# Point mutations in a minibinder against an AraC family ligand binding domain-containing protein

The target is a bacterial AraC family ligand binding domain-containing protein.

Target sequence: MLNEPRFPQGVEVERWKGFIKPHRVGLELKMIAEGLSPFCWSNGPGYRYSPHRHSRTQILYVLEGSITFTLPDSQAEVELRIGDRLLLPANVLHSAVVGSQGVTCLDAER

Starting binder sequence: MNHSSASGRYTRAEQELLRAEAEANYRLLEILLRLWKQAKSPERREAVRAAIKAALKLFPPFQ

The two are predicted to dock like this:
């Protein structure tokens, strides 16, 4: 079976599969165990992040709410919900819109 | 596969026990998070990271 990424430009998404909603401390420790140094941010419903890119790979987990990333170069959309993990490779242009319930994320650069 | 997670087979009493166990594990994990944040040297930080990895295996907060 081909092991293709589900999204273009090297973007990876890992969906939450746990029975219990993730705890913030648990997700922080999961990120630390992966070698990351997470920080937390949030924004309100409908907030829009203008197109930009980072020089480093970004790892993001959604702790509360939802957020949708758009990759303008491929026109792909990636919706993230509670517990979902995004890997966004360095230099990938992206914008985002916060969902109707707001969003809280744990975020790190690699 | 016709199976779902084992969660569909838990009684109310078993669900309550699982939640109580998760709460106890959470308190342990909070201590580890504090130690990681306080680590001042790369050696200490890596030692605490190793402890976190072990704790997540032995006392999983996510099920």
């Amino acid at each position: 079976m081909l092991n293709e990424p589900r999204f273009p430009q090297g973007v990876e998404v890992e969906r939450w599969k746990g029975f219990i909603k993730p705890h913030r401390v648990g997700l922080e420790l999961k990120m630390i165990a992966e070698g990351l140094s997470p920080f937390c941010w949030s924004n309100g419903p409908g907030y829009r992040y203008s197109p930009h890119r980072h020089s480093r790979t970004q790892i993001l987990y959604v702790l509360e709410g939802s957020i949708t990333f758009t990759l303008p170069d491929s026109q792909a959309e990636v919706e993230l919900r509670i517990g979902d993990r995004l890997l966004l490779p360095a230099n990938v242009l992206h914008s985002a819109v916060v969902g109707s319930q707001g969003v809280t994320c744990l975020d790190a650069e690699r | 596969m016709n199976h779902s997670s084992a969660s569909g087979r838990y009684t109310r009493a078993e669900q309550e026990l699982l939640r109580a166990e998760a709460e106890a594990n959470y308190r342990l994990l909070e201590i580890l998070l504090r130690l990681w944040k306080q680590a001042k040297s790369p050696e200490r930080r890596e030692a605490v990271r190793a402890a976190i990895k072990a704790a997540l295996k032995l006392f999983p907060p996510f099920q």

All structures and changes in binding described here are computed predictions, not measurements.

## E to D at position 30

The first mutant shortens E30, which lies in the binder's first helix and rests against the target's V25. The model suggests that E to D leaves affinity for the target about where it was. D30 only grazes V25, while the binder's Y26 gains a hydrogen bond to the backbone of target H23. The starting design remains the baseline.

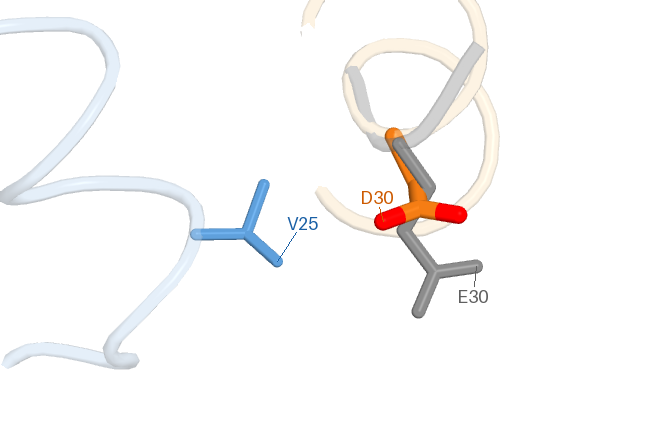
E to D at position 30 beside target V25, with the old side chain in gray, the new one in orange and target residues in blue. Dashes in these pictures mark polar contacts in a single prediction; some don't hold up in repeat predictions, and the text doesn't count them.

## P to N at position 61

P61, in the binder's C-terminal loop, sits against the target's G26. With asparagine in its place, predicted binding goes up. N61 lies against target W16 and I20 and hydrogen-bonds to the backbone of F19 and I20. Elsewhere, binder R19 reaches target F19, binder L56 moves from target L29 to K30, and binder L33 and R49 lose touch with target E28 and G35, respectively. Unlike proline, asparagine can donate hydrogen bonds and leaves the chain flexible, which may help the tail settle against the target's loop. The mutant becomes the baseline.

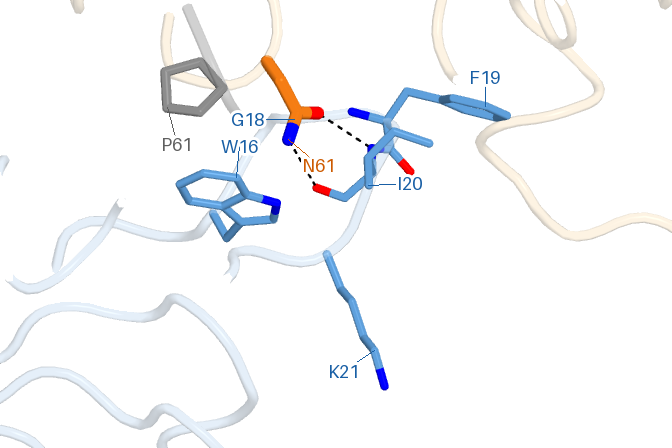
P to N at position 61, with the old binder laid onto the new pose, near target W16, G18, F19, I20 and K21.

## I to W at position 52

I52, in the binder's second helix, makes a hydrophobic contact with L29 in a helix of the target. Computed binding after the change to tryptophan is far weaker. The mutant cannot be placed on the target reliably, so its contacts are unknown. The indole ring may be too bulky for the space between the helices, and I52 is kept.

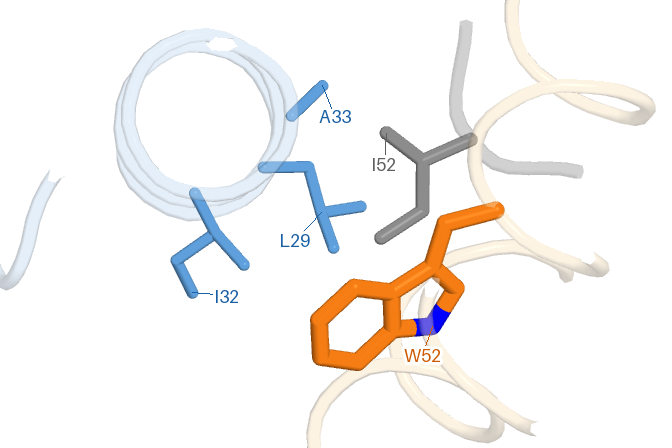
I to W at position 52, with target L29, I32 and A33.

## L to G at position 33

L33, in the binder's first helix, leans on the target's V25 and L29. The model suggests that glycine here leaves affinity roughly unchanged. G33 is only marginally in contact with target L29, and binder R19 loses target F19. Removing a hydrophobic side chain might be expected to cost more, and the contacts do not explain the tolerance. The baseline retains leucine.

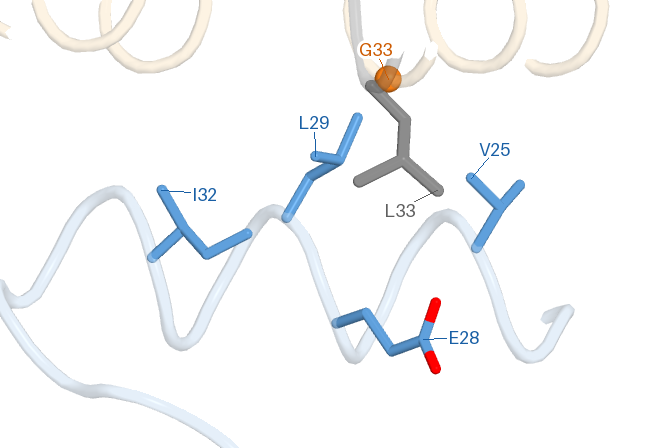
L to G at position 33, with target V25, E28, L29 and I32.

## F to Y at position 62

F62, in the binder's C-terminal loop, lies against the target's W16 and G26. When it becomes tyrosine, predicted binding rises. Y62 keeps those contacts, extends to target P22 and L27, and hydrogen-bonds to the backbone of H23. Binder L32 also meets target L29, although binder N61 loses its bond to the backbone of target I20. Tyrosine probably suits this site because it preserves the aromatic ring while adding a hydroxyl that can pair with exposed backbone. Y62 joins N61 in the baseline.

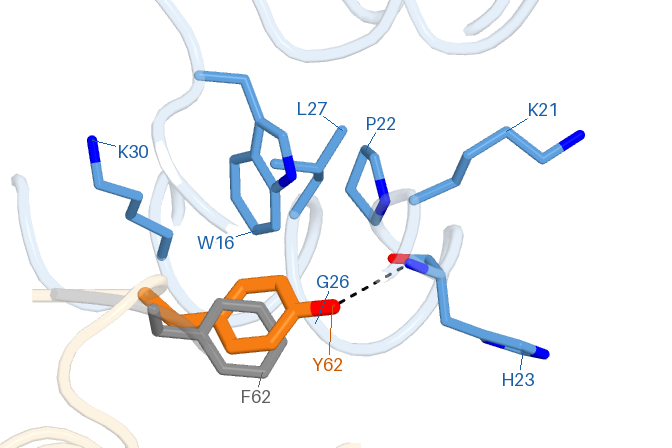
F to Y at position 62, among target W16, P22, H23, G26 and L27.

## L to M at position 18

L18, in the binder's first helix, touches F19 and I20 in the target's loop. Modelled binding after the change to methionine is about the same. M18 reaches the same residues, though binder A22 loses contact with target I20. Either hydrophobic side chain seems able to cover this patch, and L18 stays.

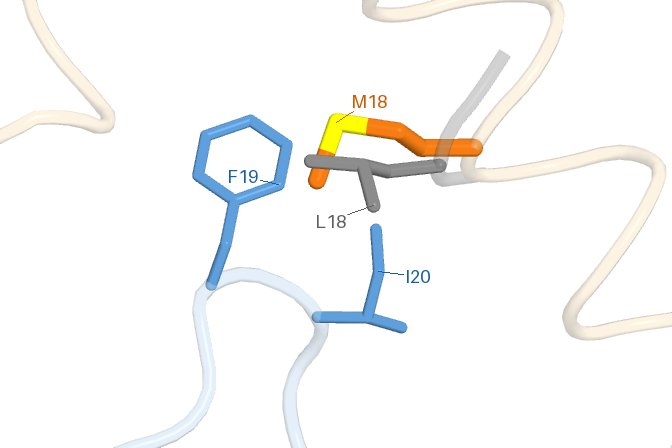
L to M at position 18, beside target F19 and I20.

## I to A at position 52

This mutant trims the binder's I52, which rests on target L29, to a methyl group. The model suggests that I to A leaves affinity far lower than before. A52 scarcely reaches L29, and binder Y10, Q15 and L18 all lose target F19, so the disturbance extends well beyond the mutation. Since tryptophan also fares badly, the position appears to need a hydrophobic side chain of intermediate size. The baseline is unchanged.

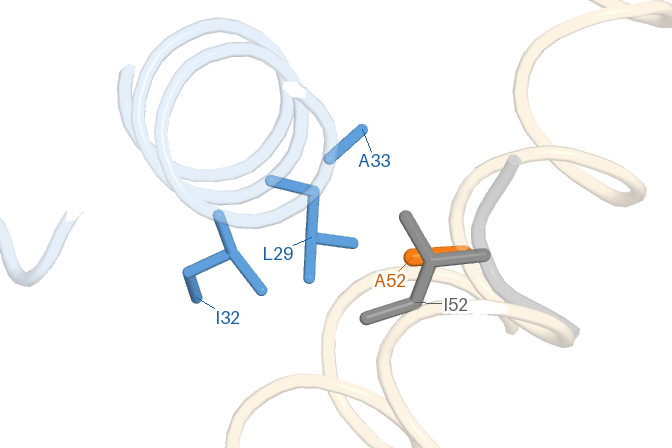
I to A at position 52, with target L29, I32 and A33.

## N to D at position 61

In the current baseline, the binder's N61 lies against target W16. With aspartate there, predicted binding holds about steady. D61 keeps the W16 contact, so a similarly shaped side chain seems acceptable in this pose despite its negative charge. Asparagine is retained.

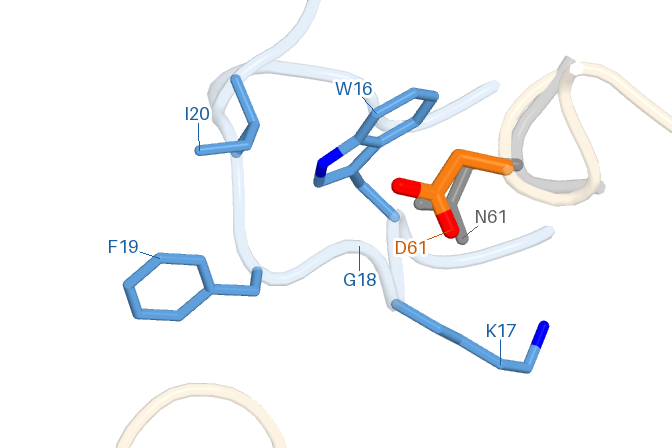
N to D at position 61, along target W16, K17, G18, F19 and I20.

## Y to S at position 62

The binder's Y62 contacts target W16, P22, G26 and L27 and bonds to the backbone of H23. Computed binding after the change to serine is weaker. S62 makes no lasting contact with the target, binder N61 loses target W16, and binder L32 loses target L29. A hydroxyl alone is evidently insufficient, probably because the ring both fills the site and carries that group to its partner. Y62 stays.

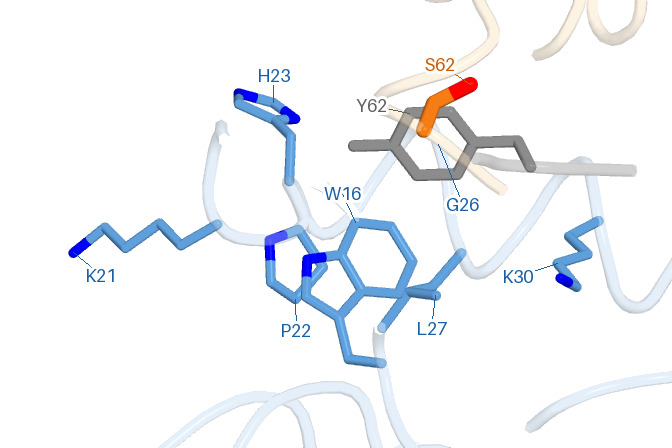
Y to S at position 62, with target W16, P22, H23, G26 and L27.

## I to Y at position 52

Here tyrosine replaces the binder's I52 and its contact with target L29. The model suggests that this leaves affinity much lower than before. As with tryptophan, no dependable arrangement of the complex emerges. The results for both aromatics and alanine point to a closely fitted space that tolerates neither overfilling nor emptying. Isoleucine is kept.

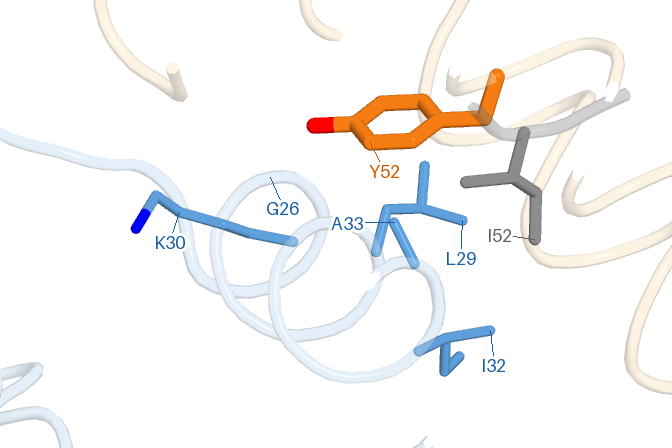
I to Y at position 52, with target G26, L29, K30, I32 and A33.

## Q to D at position 63

Q63, the binder's last residue, only brushes the target's E14 and K30. On changing it to aspartate, predicted binding stays much as it was. D63 remains in faint contact with K30, and binder N61 gains a hydrogen bond to the backbone of target G18. An acid could in principle pair with the lysine, but the chain end may be too mobile to benefit. The mutation is not carried forward.

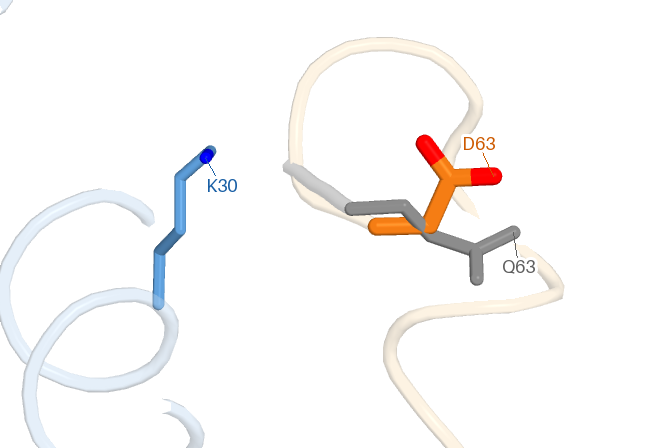
Q to D at position 63, near target K30.

## E to Y at position 30

This mutant puts an aromatic ring in place of the binder's E30, which touches target V25. Modelled binding after E to Y is essentially the same. Y30 lies against target V25 and H23 and hydrogen-bonds to H23, while binder L18 and A22 lose target I20 and binder L32 loses target L29. These changes may offset each other, although the equally neutral aspartate suggests that the position is simply permissive. E30 remains.

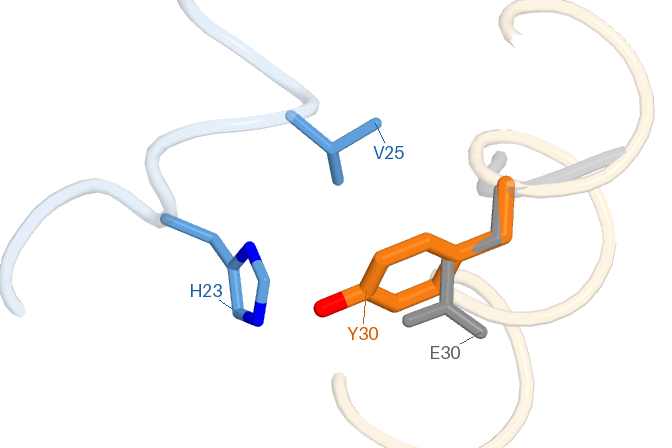
E to Y at position 30, beside target H23 and V25.

## Y to N at position 26

Y26, in the binder's first helix, rests against target H23 and V25. The model suggests that Y to N leaves affinity higher than before. N26 touches only H23, but the binder's tail shifts: N61 meets target G18 and hydrogen-bonds to the backbone of F19 and I20. In exchange, binder N61, Y62 and L32 lose target W16, P22 and L29, respectively. The benefit may be indirect, with the smaller side chain allowing the target's loop and the binder's tail to fit together more closely. N26 enters the baseline alongside N61 and Y62.

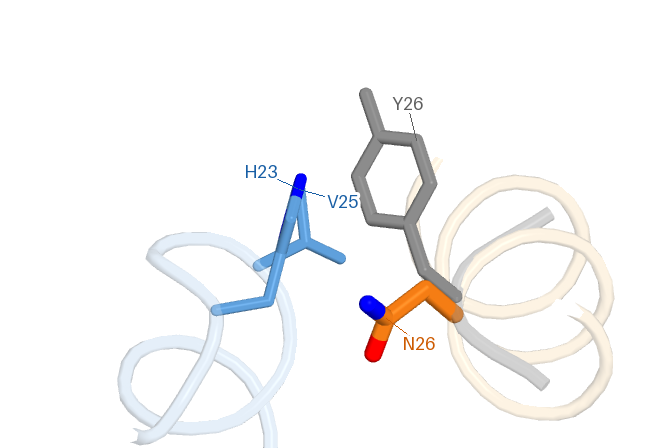
Y to N at position 26, beside target H23 and V25.

## G to A at position 8

G8, in the binder's N-terminal loop, has no persistent contact with the target. With alanine there, predicted binding stays put. A8 is no more engaged, so the added methyl group presumably has nothing to act on. Glycine is kept.

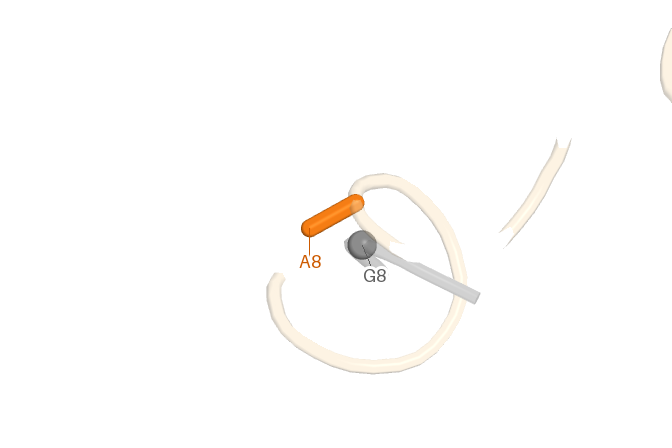
G to A at position 8, with no target residue close enough to be drawn.

## L to E at position 56

L56, one turn beyond I52 in the binder's second helix, lies against target K30. Computed binding after the change to glutamate is far weaker. E56 hardly touches K30, and binder N61 loses its contact with target G18 and its bonds to the backbone of F19 and I20, although binder L32 regains target L29. Opposite charges might seem a good match, but leucine probably uses the hydrocarbon stem of the lysine, where a carboxylate would be costly to bury. L56 stays.

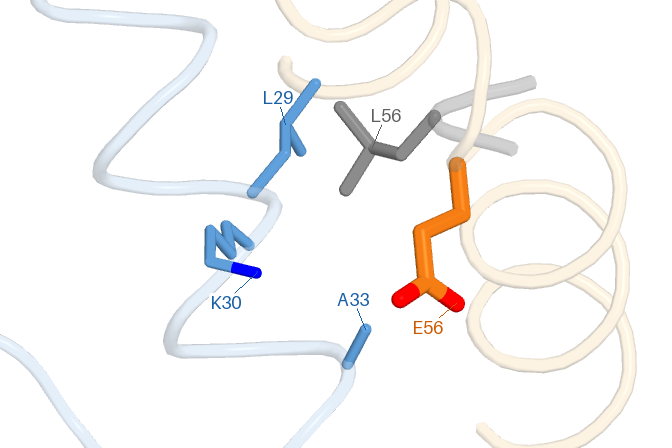
L to E at position 56, with target L29, K30 and A33.

## K to R at position 57

K57 is next along the binder's second helix and does not consistently reach the target. The model suggests that arginine leaves affinity about where it was. R57 also stays clear of the target, as fits an exchange of positive charges outside the interface. The baseline keeps lysine.

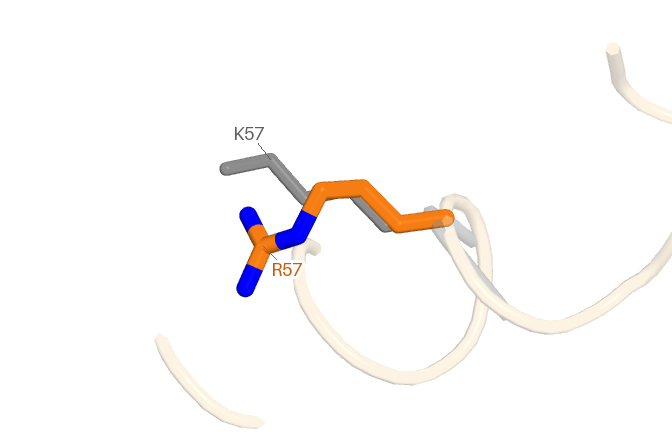
K to R at position 57, with no target residue near enough to be shown.

## A to R at position 6

A6, in the binder's N-terminal loop, forms no stable contact with the target. When it becomes arginine, predicted binding hardly moves. Even this long side chain finds no regular partner, which suggests that it faces solvent. The mutation is not adopted.

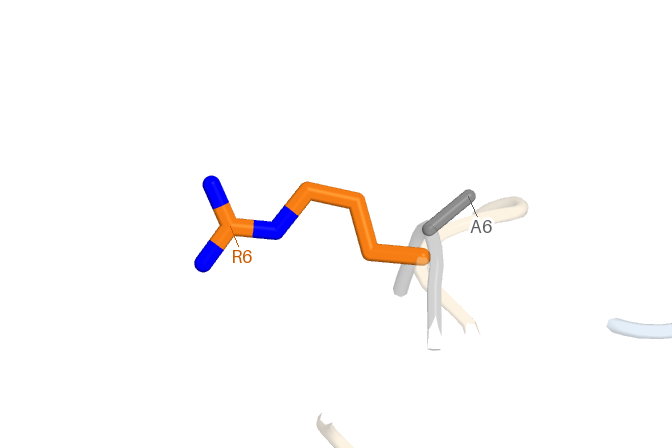
A to R at position 6, with no target residue close enough to appear.

## Y to I at position 62

The binder's Y62 now lies against target W16 and G26 and bonds to the backbone of H23. Modelled binding after the change to isoleucine is far weaker. I62 fails to stay in contact with the target, and binder N61 loses target G18 and its bonds to the backbone of F19 and I20. Binder E30 gains a hydrogen bond to target H23, which does not make up the loss. Taken with the serine result, this suggests that the site needs a flat aromatic ring, which also steadies neighbouring N61. Tyrosine is retained.

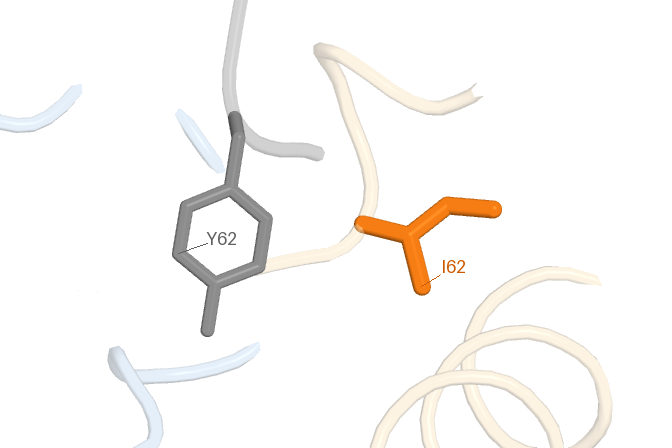
Y to I at position 62, with the old binder laid onto the new pose and no target residue close enough to be drawn.

## The final design and what the target asks of a binder

The best design combines P to N at position 61, F to Y at position 62 and Y to N at position 26. Its interface is modelled with confidence, and its predicted binding is far stronger than that of the starting design.

Final binder sequence: MNHSSASGRYTRAEQELLRAEAEANNRLLEILLRLWKQAKSPERREAVRAAIKAALKLFPNYQ

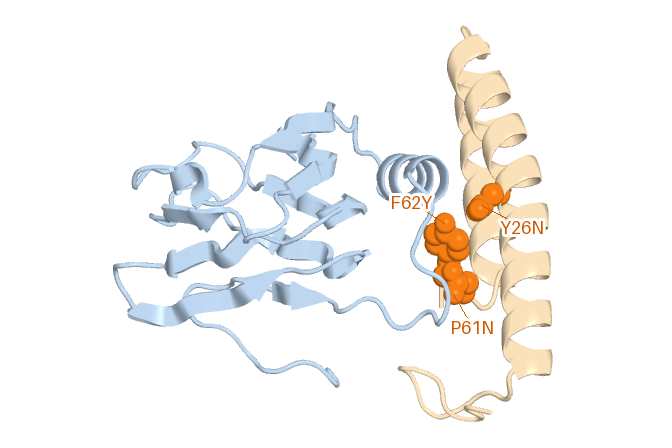
The whole final complex, with the target in pale blue, the binder in pale orange and the side chains that differ from the start as orange spheres.

The predictions favor a binder that grips both the target's helical surface around L29 and the loop before it. Against the helix, they favor medium-sized aliphatic side chains: isoleucine at binder position 52 for target L29, and leucine at 56 for target K30. Alanine or a large aromatic at 52, and glutamate at 56, carry large predicted penalties and are best avoided.

At the loop, the predictions favor an aromatic at binder position 62, ideally tyrosine, which lies against target W16 and G26 and bonds to the backbone of H23. Neither serine nor isoleucine substitutes for it. Position 61 does better with asparagine, which can bond to the backbone of target F19 and I20, than with proline, and aspartate is comparable in the one background tested. At position 26, beside target H23, the smaller asparagine is preferred to tyrosine.

Binder positions 18, 30 and 33 touch the target but tolerate the mutations tried, and those at 6, 8, 57 and 63 make little predicted difference. Other contacts, including those of binder W36 and R49 with target I32, are present in the final model, but their importance is untested.